# Fitting a nanobody to a response regulator receiver domain

A glutamate juts from a loop just ahead of a largely hydrophobic helix face, putting a negative charge beside an oily patch. It marks the site explored here, on a response regulator receiver domain-containing protein from Hymenobacter.

Target sequence: MKKVLLIVDDEPAMRLILEHYFGTDYQVVTKANGPEAVQWLESGNCPAAIVADYSMPVMNGARFIQRIRADKVCHSVPLIILSGKDSSSTRIECLKMGADDYQIKPFSPEELALRLQNLLNRVRA

Starting nanobody: EVQLVESGGGLVQAGESLRLSCAASGSISSFMFIGWYRQPPGKQREGVAAIDSSGTAYYAESVKGRFAISKANAKNTVYLQMNSLRPEDTAVYYCKVYLSDRSYWGQGTQVTVSS

Predicted complex (target, then binder):
């Protein structure tokens, strides 16, 4: 049974790239924004992990992290933030809000997969 | 700053082929991906194909096996080869260059596929 991976990114090409790369190992669910992702969670869904873009309209990555960490069921789901800015302040904000990792763009899907694998593997200690 | 100009659109019959071109002026040496998008009549813009900096191509399910994206680095140009065209492929096609979180769009080229 494939684990569910939730990808939240308003860029259609990014959703295509990540769906293609991760679709063989995961059941990939994509959402174009934070509100759609939250609605999906509120419908009774909880993914094994989340990858979310920081630069989203209305609900940026930091606010999205806050919402996920406040969720009664999914509050501890591994969460990686993608960002195009190499900004220490943004990285620190995301990590303080509860992101498990922070991936700077540009990146390869393989690089992201390794970060995700590391997060999912740490429960095996 | 980067400017993108699409060309190659037009009116064709179902089953025919078209090749779209996206010529870039300005530096795109550090792109994350370059993509083709389309906006069908009365619908939202959707992603069609993308090519990353390593040359790997990605496609929407609706176009796999029919469309091919490629990049000619020496010409600073990205192509979309569209084979076996269907009426549902009718749309304005746009190219976009994504540089980290900043992106640049072309103005679009119309593709109309008649049955």

All structures and outcomes were computed, not measured, with each effect judged by comparing predicted interfaces. Residues are numbered sequentially along each chain, not by an antibody scheme.

At the start, the target's Glu11 formed a salt bridge with the binder's Lys96 and a hydrogen bond with framework Tyr37. Each trial put mutations into the template, the best design so far, and was compared with it.

## CDR1 and CDR3 around the glutamate

Trial 1 put tryptophan in place of Phe33, which lay against the target's Glu11, Ala13 and Ile17, and asparagine in place of Tyr98, which hydrogen-bonded to target Lys105. With these in place, predicted binding was weaker than for the template. Trp33 kept the same neighbours, Asn98 found no lasting partner, and the binder's Met32 lost target Met14 and Phe107. The larger ring may have displaced its neighbour.

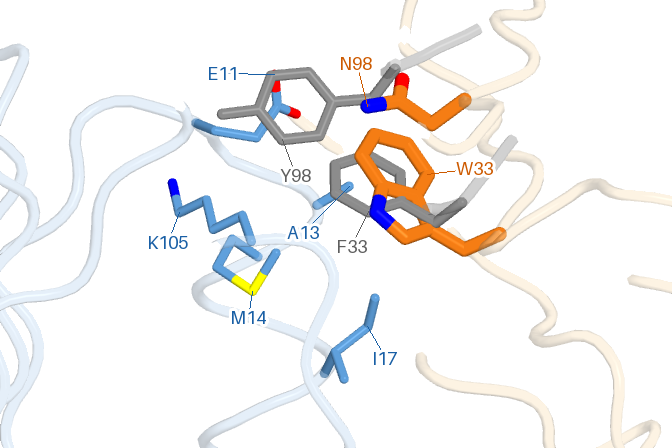
Tryptophan at 33 and asparagine at 98 near target Glu11, Ile17 and Lys105, with old side chains gray, new ones orange and target residues blue. Here and below, any dashes link polar atoms that lie close in one sampled model; a bond that most other predictions lack is treated as absent in the text.

Trial 2 used leucine in place of Phe33, phenylalanine in place of Tyr98, and leucine in place of Asp101, which grazed target Gly84 and Lys85. Predicted binding under these mutations was severely impaired. No reliable binding arrangement emerged, so contacts could not show which change mattered.

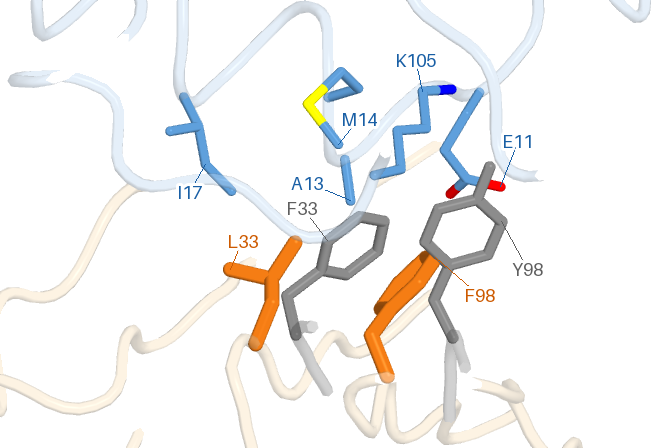
Leucine at 33 and phenylalanine at 98 near target Glu11, Ile17 and Lys105.

Trial 3 again had leucine in place of Phe33, now with glutamine in place of Ser100 and tyrosine in place of Asp101, both lightly touching the target around Gly84. Modelled binding went down sharply, and the nanobody's placement was again uncertain. Both this trial and the previous one removed a flat ring and a negative charge, and either loss could have been responsible.

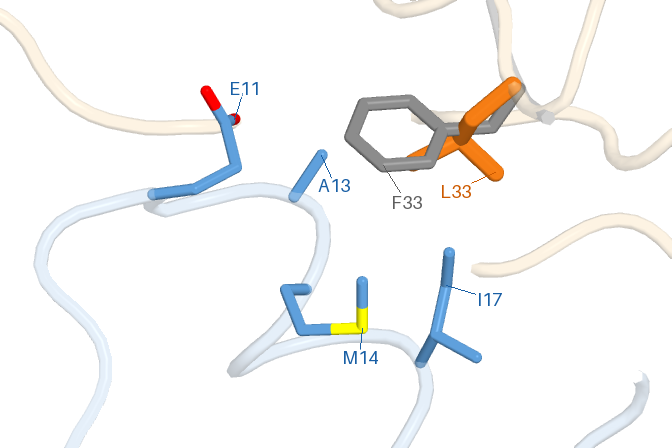
Leucine at 33, overlaid on the template's pose, with target Glu11, Ala13, Met14 and Ile17.

## CDR2 and the target's Lys105 loop

Trial 4 placed aspartate in place of Ser54 and arginine in place of Thr56, neither previously in steady contact, plus alanine in place of Ser100, which brushed target Gly84, Lys105 and Pro106. Owing to these mutations, the predicted complex strengthened, and this became the template. Ala100 settled against target Lys105, Arg56 just reached target Tyr21, and Asp54 stayed free. A methyl group plausibly suited the lysine's hydrocarbon stem, though its effect was not isolated.

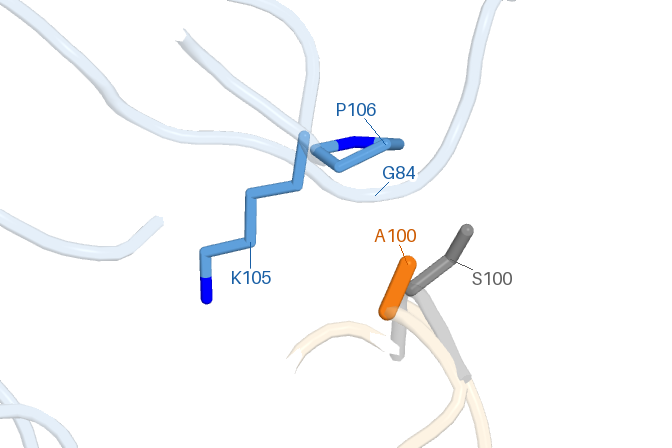
Alanine at 100 beside target Gly84, Lys105 and Pro106.

Trial 5 introduced leucine in place of Met32, which nestled among target Met14, Lys105, Pro106 and Phe107, and isoleucine in place of Ser53, which had no steady partner. The pair was expected to weaken binding greatly. Leu32 retained methionine's contacts and Ile53 skimmed target Pro106 and Phe107, while Ala100 left target Lys105. These modest changes did not explain so large a drop.

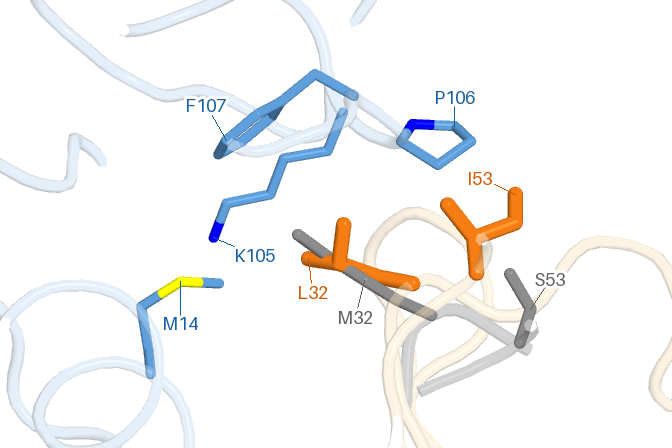
Leucine at 32 and isoleucine at 53 with target Met14, Lys105, Pro106 and Phe107.

Trial 6 tried methionine in place of Phe33, on the target's helix, and isoleucine in place of Tyr59, which grazed target Leu16. With both present, predicted binding was far weaker than for the template. No dependable pose was found. Flexible methionine may have been a poor stand-in for a rigid ring.

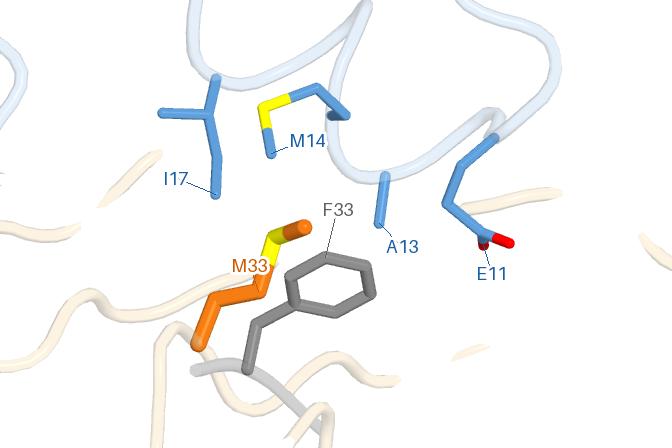
Methionine at 33 with target Glu11, Ala13, Met14 and Ile17.

Trial 7 repeated leucine in place of Met32 and isoleucine in place of Ser53, adding tyrosine in place of Phe31, which made no lasting contact. Modelled binding was heavily impaired. The nanobody could not be placed with confidence, leaving no structural explanation.

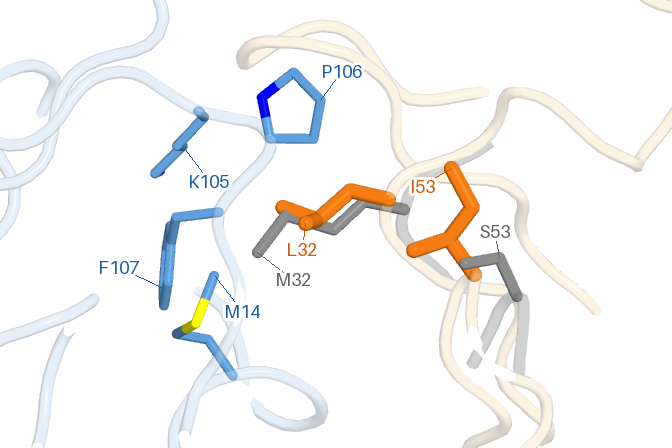
Leucine at 32 and isoleucine at 53 near target Met14, Pro106 and Phe107.

Trial 8 combined leucine in place of Met32 with methionine in place of Arg56, then skimming target Tyr21, and valine in place of Tyr58, which covered target Ile17 and His20. Predicted binding fell steeply. Leu32 held only target Met14, Met56 met His20, and Val58 touched Leu16, Ile17 and His20. Small, branched valine probably covered the helix less well than a ring, perhaps drawing CDR1 off the Lys105 loop.

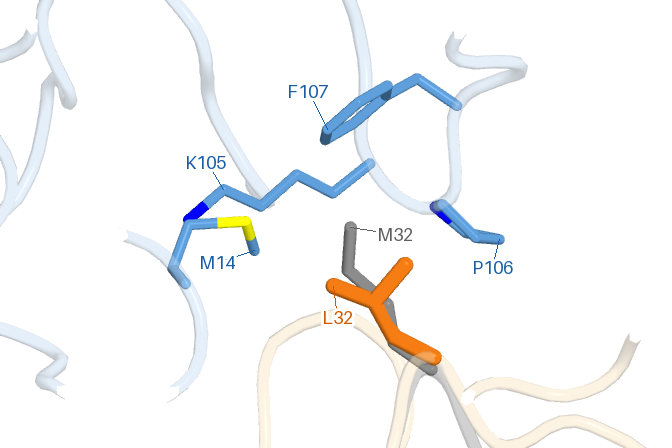
Leucine at 32 with target Met14, Lys105, Pro106 and Phe107.

Trial 9 set tyrosine in place of Phe33 and arginine in place of Tyr58, both positions bordering target Ile17. The modelled complex weakened drastically and had no trustworthy pose. A hydroxyl and a charge may have been costly to bury beside that hydrophobic side chain.

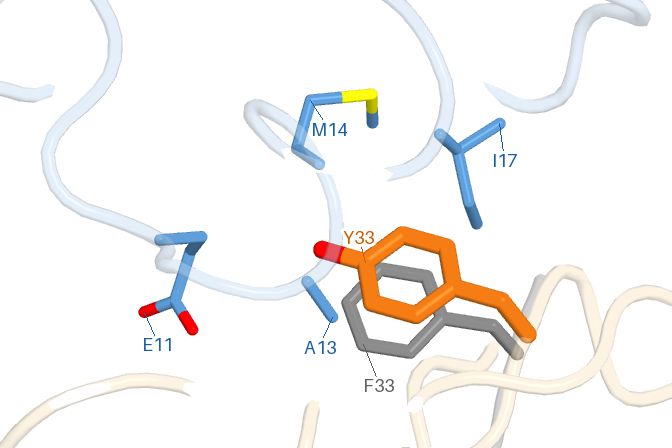
Tyrosine at 33 with target Glu11, Ala13, Met14 and Ile17.

Trial 10 took isoleucine in place of Ser53 and glycine in place of Ser103, neither serine having a steady target contact. These were expected to improve binding, and both entered the template. Ile53 rested on target Ser108, while Gly103 stayed out of contact. The binder's Asp54 now hydrogen-bonded to Ser108, its Asp52 met target Pro109, and Phe33 reached target Met14. CDR2 seemed better seated, although isoleucine's earlier showings suggested that its value depended on the accompanying mutations.

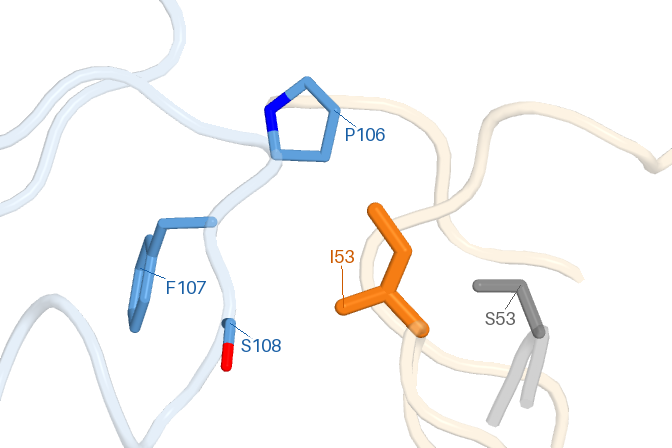
Isoleucine at 53 beside target Pro106, Phe107 and Ser108.

## The helix face and its edges

Trial 11 put threonine in place of Phe33, which now spanned target Glu11, Ala13, Met14 and Ile17, and phenylalanine in place of Tyr58, which lay along target Leu16, Ile17, His20 and Tyr21. With these in place, predicted binding was much weaker than for the template. Thr33 missed Glu11, Phe58 missed Tyr21, and the binder's Tyr37 and Ala50 lost helix contacts. Both replacements probably left the surface underfilled.

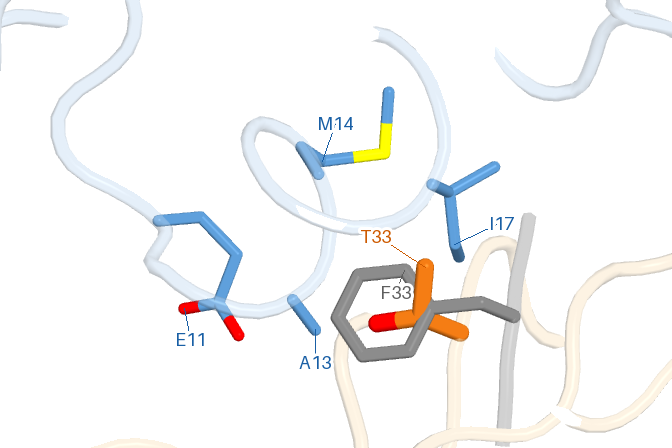
Threonine at 33 with target Glu11, Ala13, Met14 and Ile17.

Trial 12 brought isoleucine in place of Asp52, which touched target Pro109, isoleucine in place of Arg56, by now resting on target Tyr21, and glutamine in place of the helix-covering Tyr58. Predicted binding was badly impaired, with no credible pose. Changing so much of CDR2's contact surface obscured the cause.

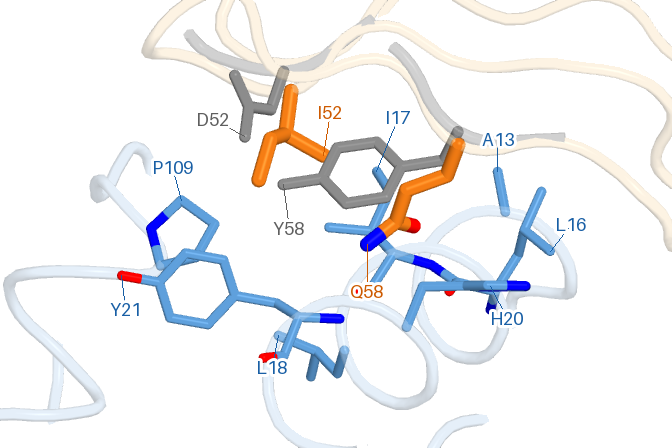
Glutamine at 58 and isoleucine at 52, overlaid on the template's pose, near target Ile17, His20, Tyr21 and Pro109.

Trial 13 used glycine in place of Phe31, which brushed target Pro106, and leucine in place of Ile53, which sat on target Ser108. Modelled binding went down. Neither new residue held a contact, and the binder's Asp52 and Asp54 let go of target Pro109 and Ser108. Isoleucine's branching near the backbone may have seated CDR2 better, or glycine may have loosened CDR1.

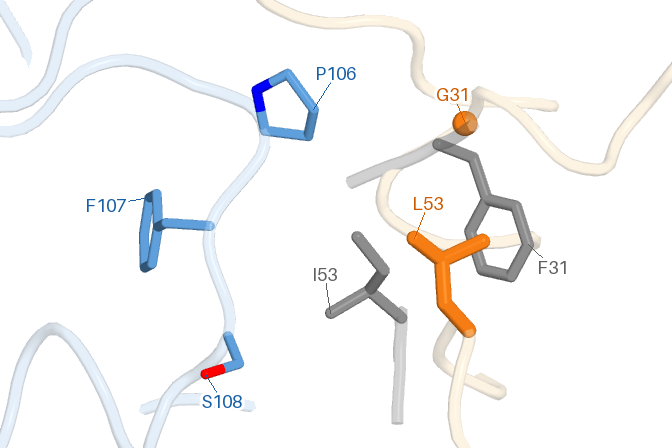
Leucine at 53 and glycine at 31 near target Pro106, Phe107 and Ser108.

Trial 14 had serine in place of Asp54, the hydrogen-bond partner of target Ser108, leucine in place of Tyr58 on the helix, and phenylalanine in place of Tyr59, which skimmed target Leu16 and His20. Owing to these mutations, the predicted complex weakened greatly. Ser54 lost the hydrogen bond, Leu58 fell short of target Tyr21, and Phe59 lost touch. The binder's Tyr37 and Ala50 also shed helix contacts, suggesting a wider loosening.

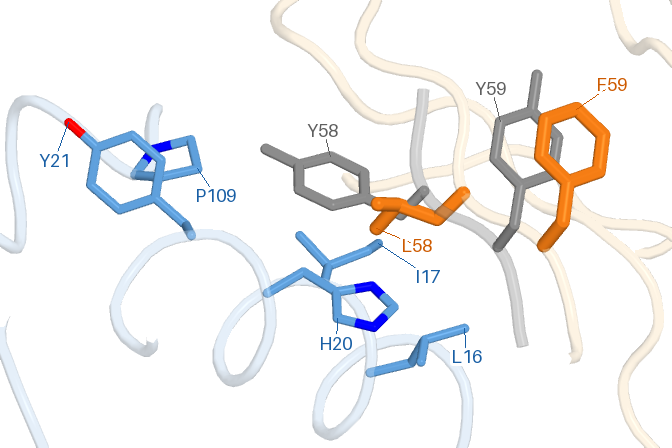
Leucine at 58 and phenylalanine at 59 near target Leu16, Ile17, His20 and Tyr21.

Trial 15 tested alanine in place of Ser30, which grazed target Pro106, tyrosine in place of Arg56, which leaned on target Tyr21, and phenylalanine in place of the lightly engaged Tyr59. The set was expected to weaken binding substantially. Ala30 and Phe59 remained marginal, Tyr56 found no partner, and Tyr58 lost target Tyr21. Arginine's long reach may have helped secure that end of the helix.

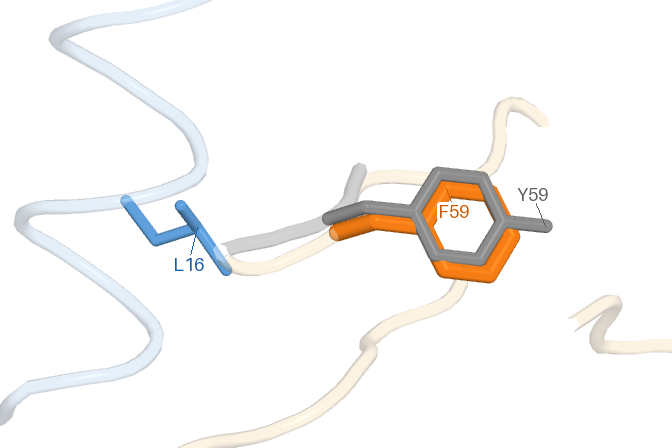
Phenylalanine at 59 beside target Leu16.

Trial 16 combined tryptophan in place of Phe33 and tyrosine in place of Arg56, both on the helix, with leucine in place of Lys96, the salt-bridge partner of target Glu11. With these present, predicted binding was weaker than for the template. The nanobody shifted, taking Trp33 to target Ile17, His20 and Pro109, Leu96 to Ala13 and Ile17, and Tyr56 just within reach of Glu110. The binder's Tyr37 lost its hydrogen bond to Glu11, suggesting that the salt bridge had helped fix the orientation.

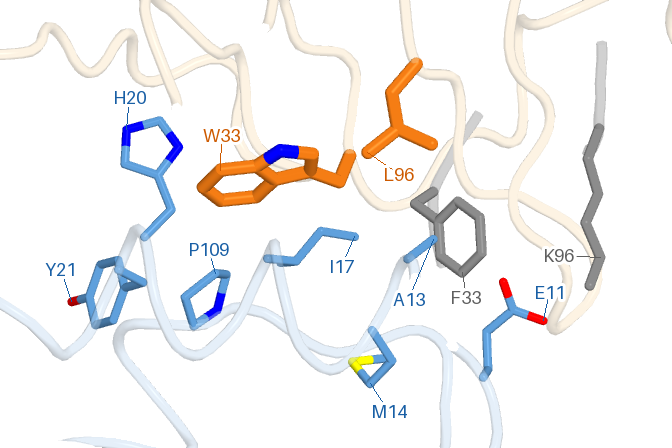
Tryptophan at 33 and leucine at 96 with target Glu11, Ala13, Ile17, His20 and Pro109.

Trial 17 placed tryptophan in place of Tyr58 and phenylalanine in place of Tyr59, along the helix, with valine in place of the salt-bridging Lys96. Modelled binding was strongly impaired. Trp58 covered only target Ile17 and His20, Phe59 grazed His20, and Val96 brushed Ala13. Arg56 gained a salt bridge to target Glu110, but Phe33 and Tyr37 lost contacts with Glu11. Again, a hydrophobic residue seemed unable to do lysine's job.

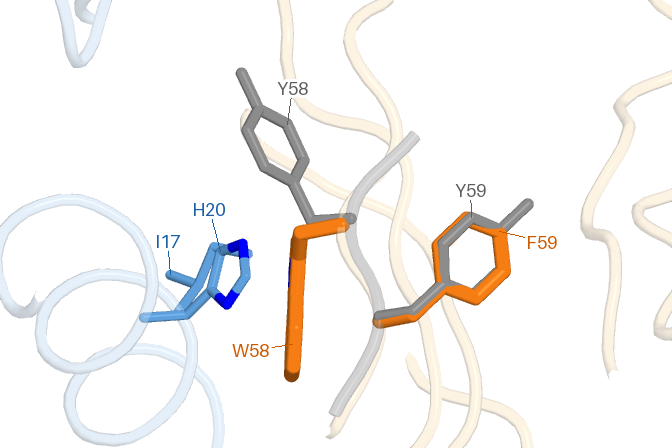
Tryptophan at 58 and phenylalanine at 59 near target Ile17 and His20, with the template overlaid on the new pose.

## The surface from Met14 to Pro109

Trial 18 put leucine in place of Met32, still among target Met14, Lys105, Pro106 and Phe107, and glutamine in place of Tyr98, which lay against Met14 and Lys105 and hydrogen-bonded to the latter. Predicted binding went up, and both mutations joined the template. Leu32 kept all of methionine's partners, while Gln98 only skimmed target Glu11. Tyrosine's hydrogen bond therefore appeared dispensable. Removing its ring may have made room for leucine, which had fared poorly alongside Tyr98, but the contacts did not settle this.

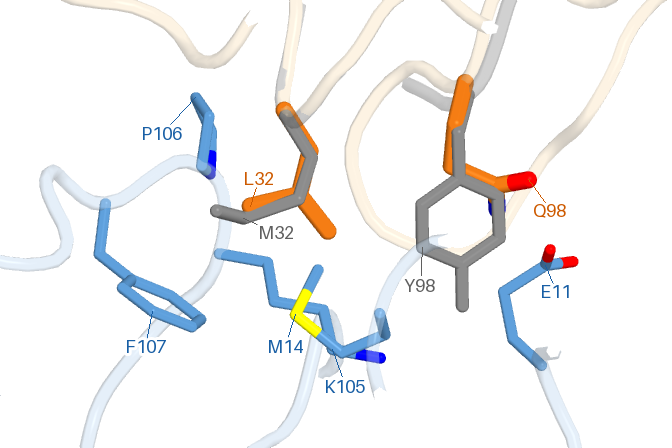
Leucine at 32 and glutamine at 98 with target Glu11, Met14, Lys105 and Phe107.

Trial 19 introduced lysine in place of Asp52, against target Pro109, and lysine in place of Arg56, against target Tyr21. The modelled complex weakened markedly. Lys52 moved to target Ile17, Lys56 lost contact, and Leu32 and Ile53 gave up contacts of their own. The charge reversal may have unseated CDR2, and lysine lacked arginine's flat end for lying against a ring.

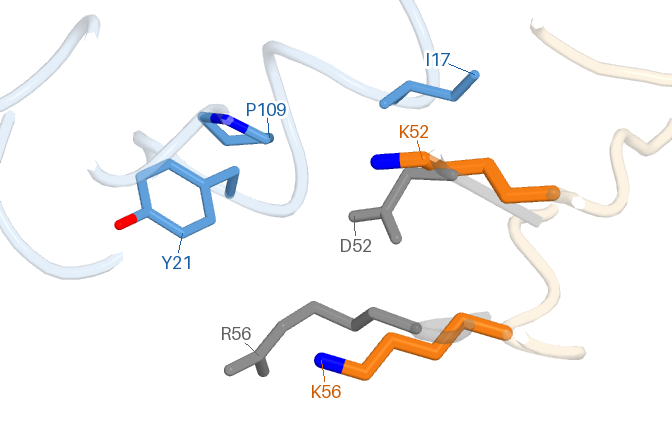
Lysines at 52 and 56 near target Ile17, Tyr21 and Pro109.

## What this target wants

The best design came from trial 18 and carried Leu32, Ile53, Asp54, Arg56, Gln98, Ala100 and Gly103. Its interface was confidently modelled, and its predicted binding was far better than at the start.

Final nanobody: EVQLVESGGGLVQAGESLRLSCAASGSISSFLFIGWYRQPPGKQREGVAAIDIDGRAYYAESVKGRFAISKANAKNTVYLQMNSLRPEDTAVYYCKVQLADRGYWGQGTQVTVSS

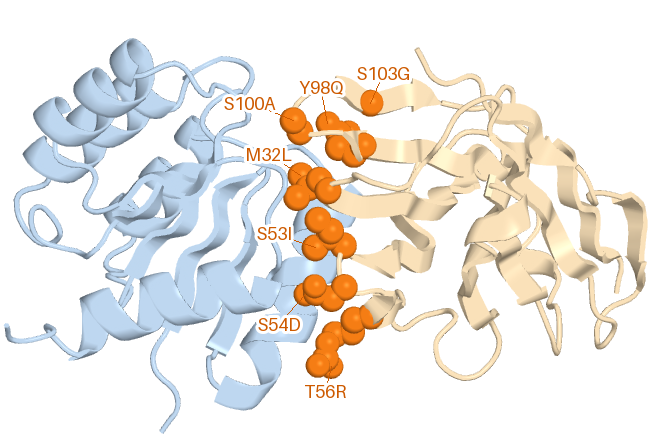
The whole final complex, with the target pale blue, the binder pale orange and side chains that differ from the start as orange spheres.

The predictions favored answering target Glu11 with a positive charge and a hydrogen bond, supplied by the binder's Lys96 and Tyr37. On the target's helix they favored aromatic rings, with Phe33 over Ala13, Met14 and Ile17, Tyr58 along Leu16 to Tyr21, and Arg56 beside it. The binder's Tyr59 added a backbone hydrogen bond to target His20.

Around the target's Lys105 loop, they favored aliphatic side chains at binder positions 32, 53 and 100, with Leu32 accompanied by Gln98. Aspartates completed the surface: the binder's Asp52 touched Pro109, Asp54 hydrogen-bonded to Ser108, and Asp101 formed a salt bridge with Lys105. Those last two were tolerated near the target's like-charged Glu110 and Asp53, respectively.

The predictions disfavored every design that replaced Phe33, Tyr58, Tyr59, Asp52, Asp101 or an established Arg56, or that put a hydrophobic residue at 96. Because mutations always came in groups, these preferences applied to combinations, and a side chain disfavored in one setting could be favored in another.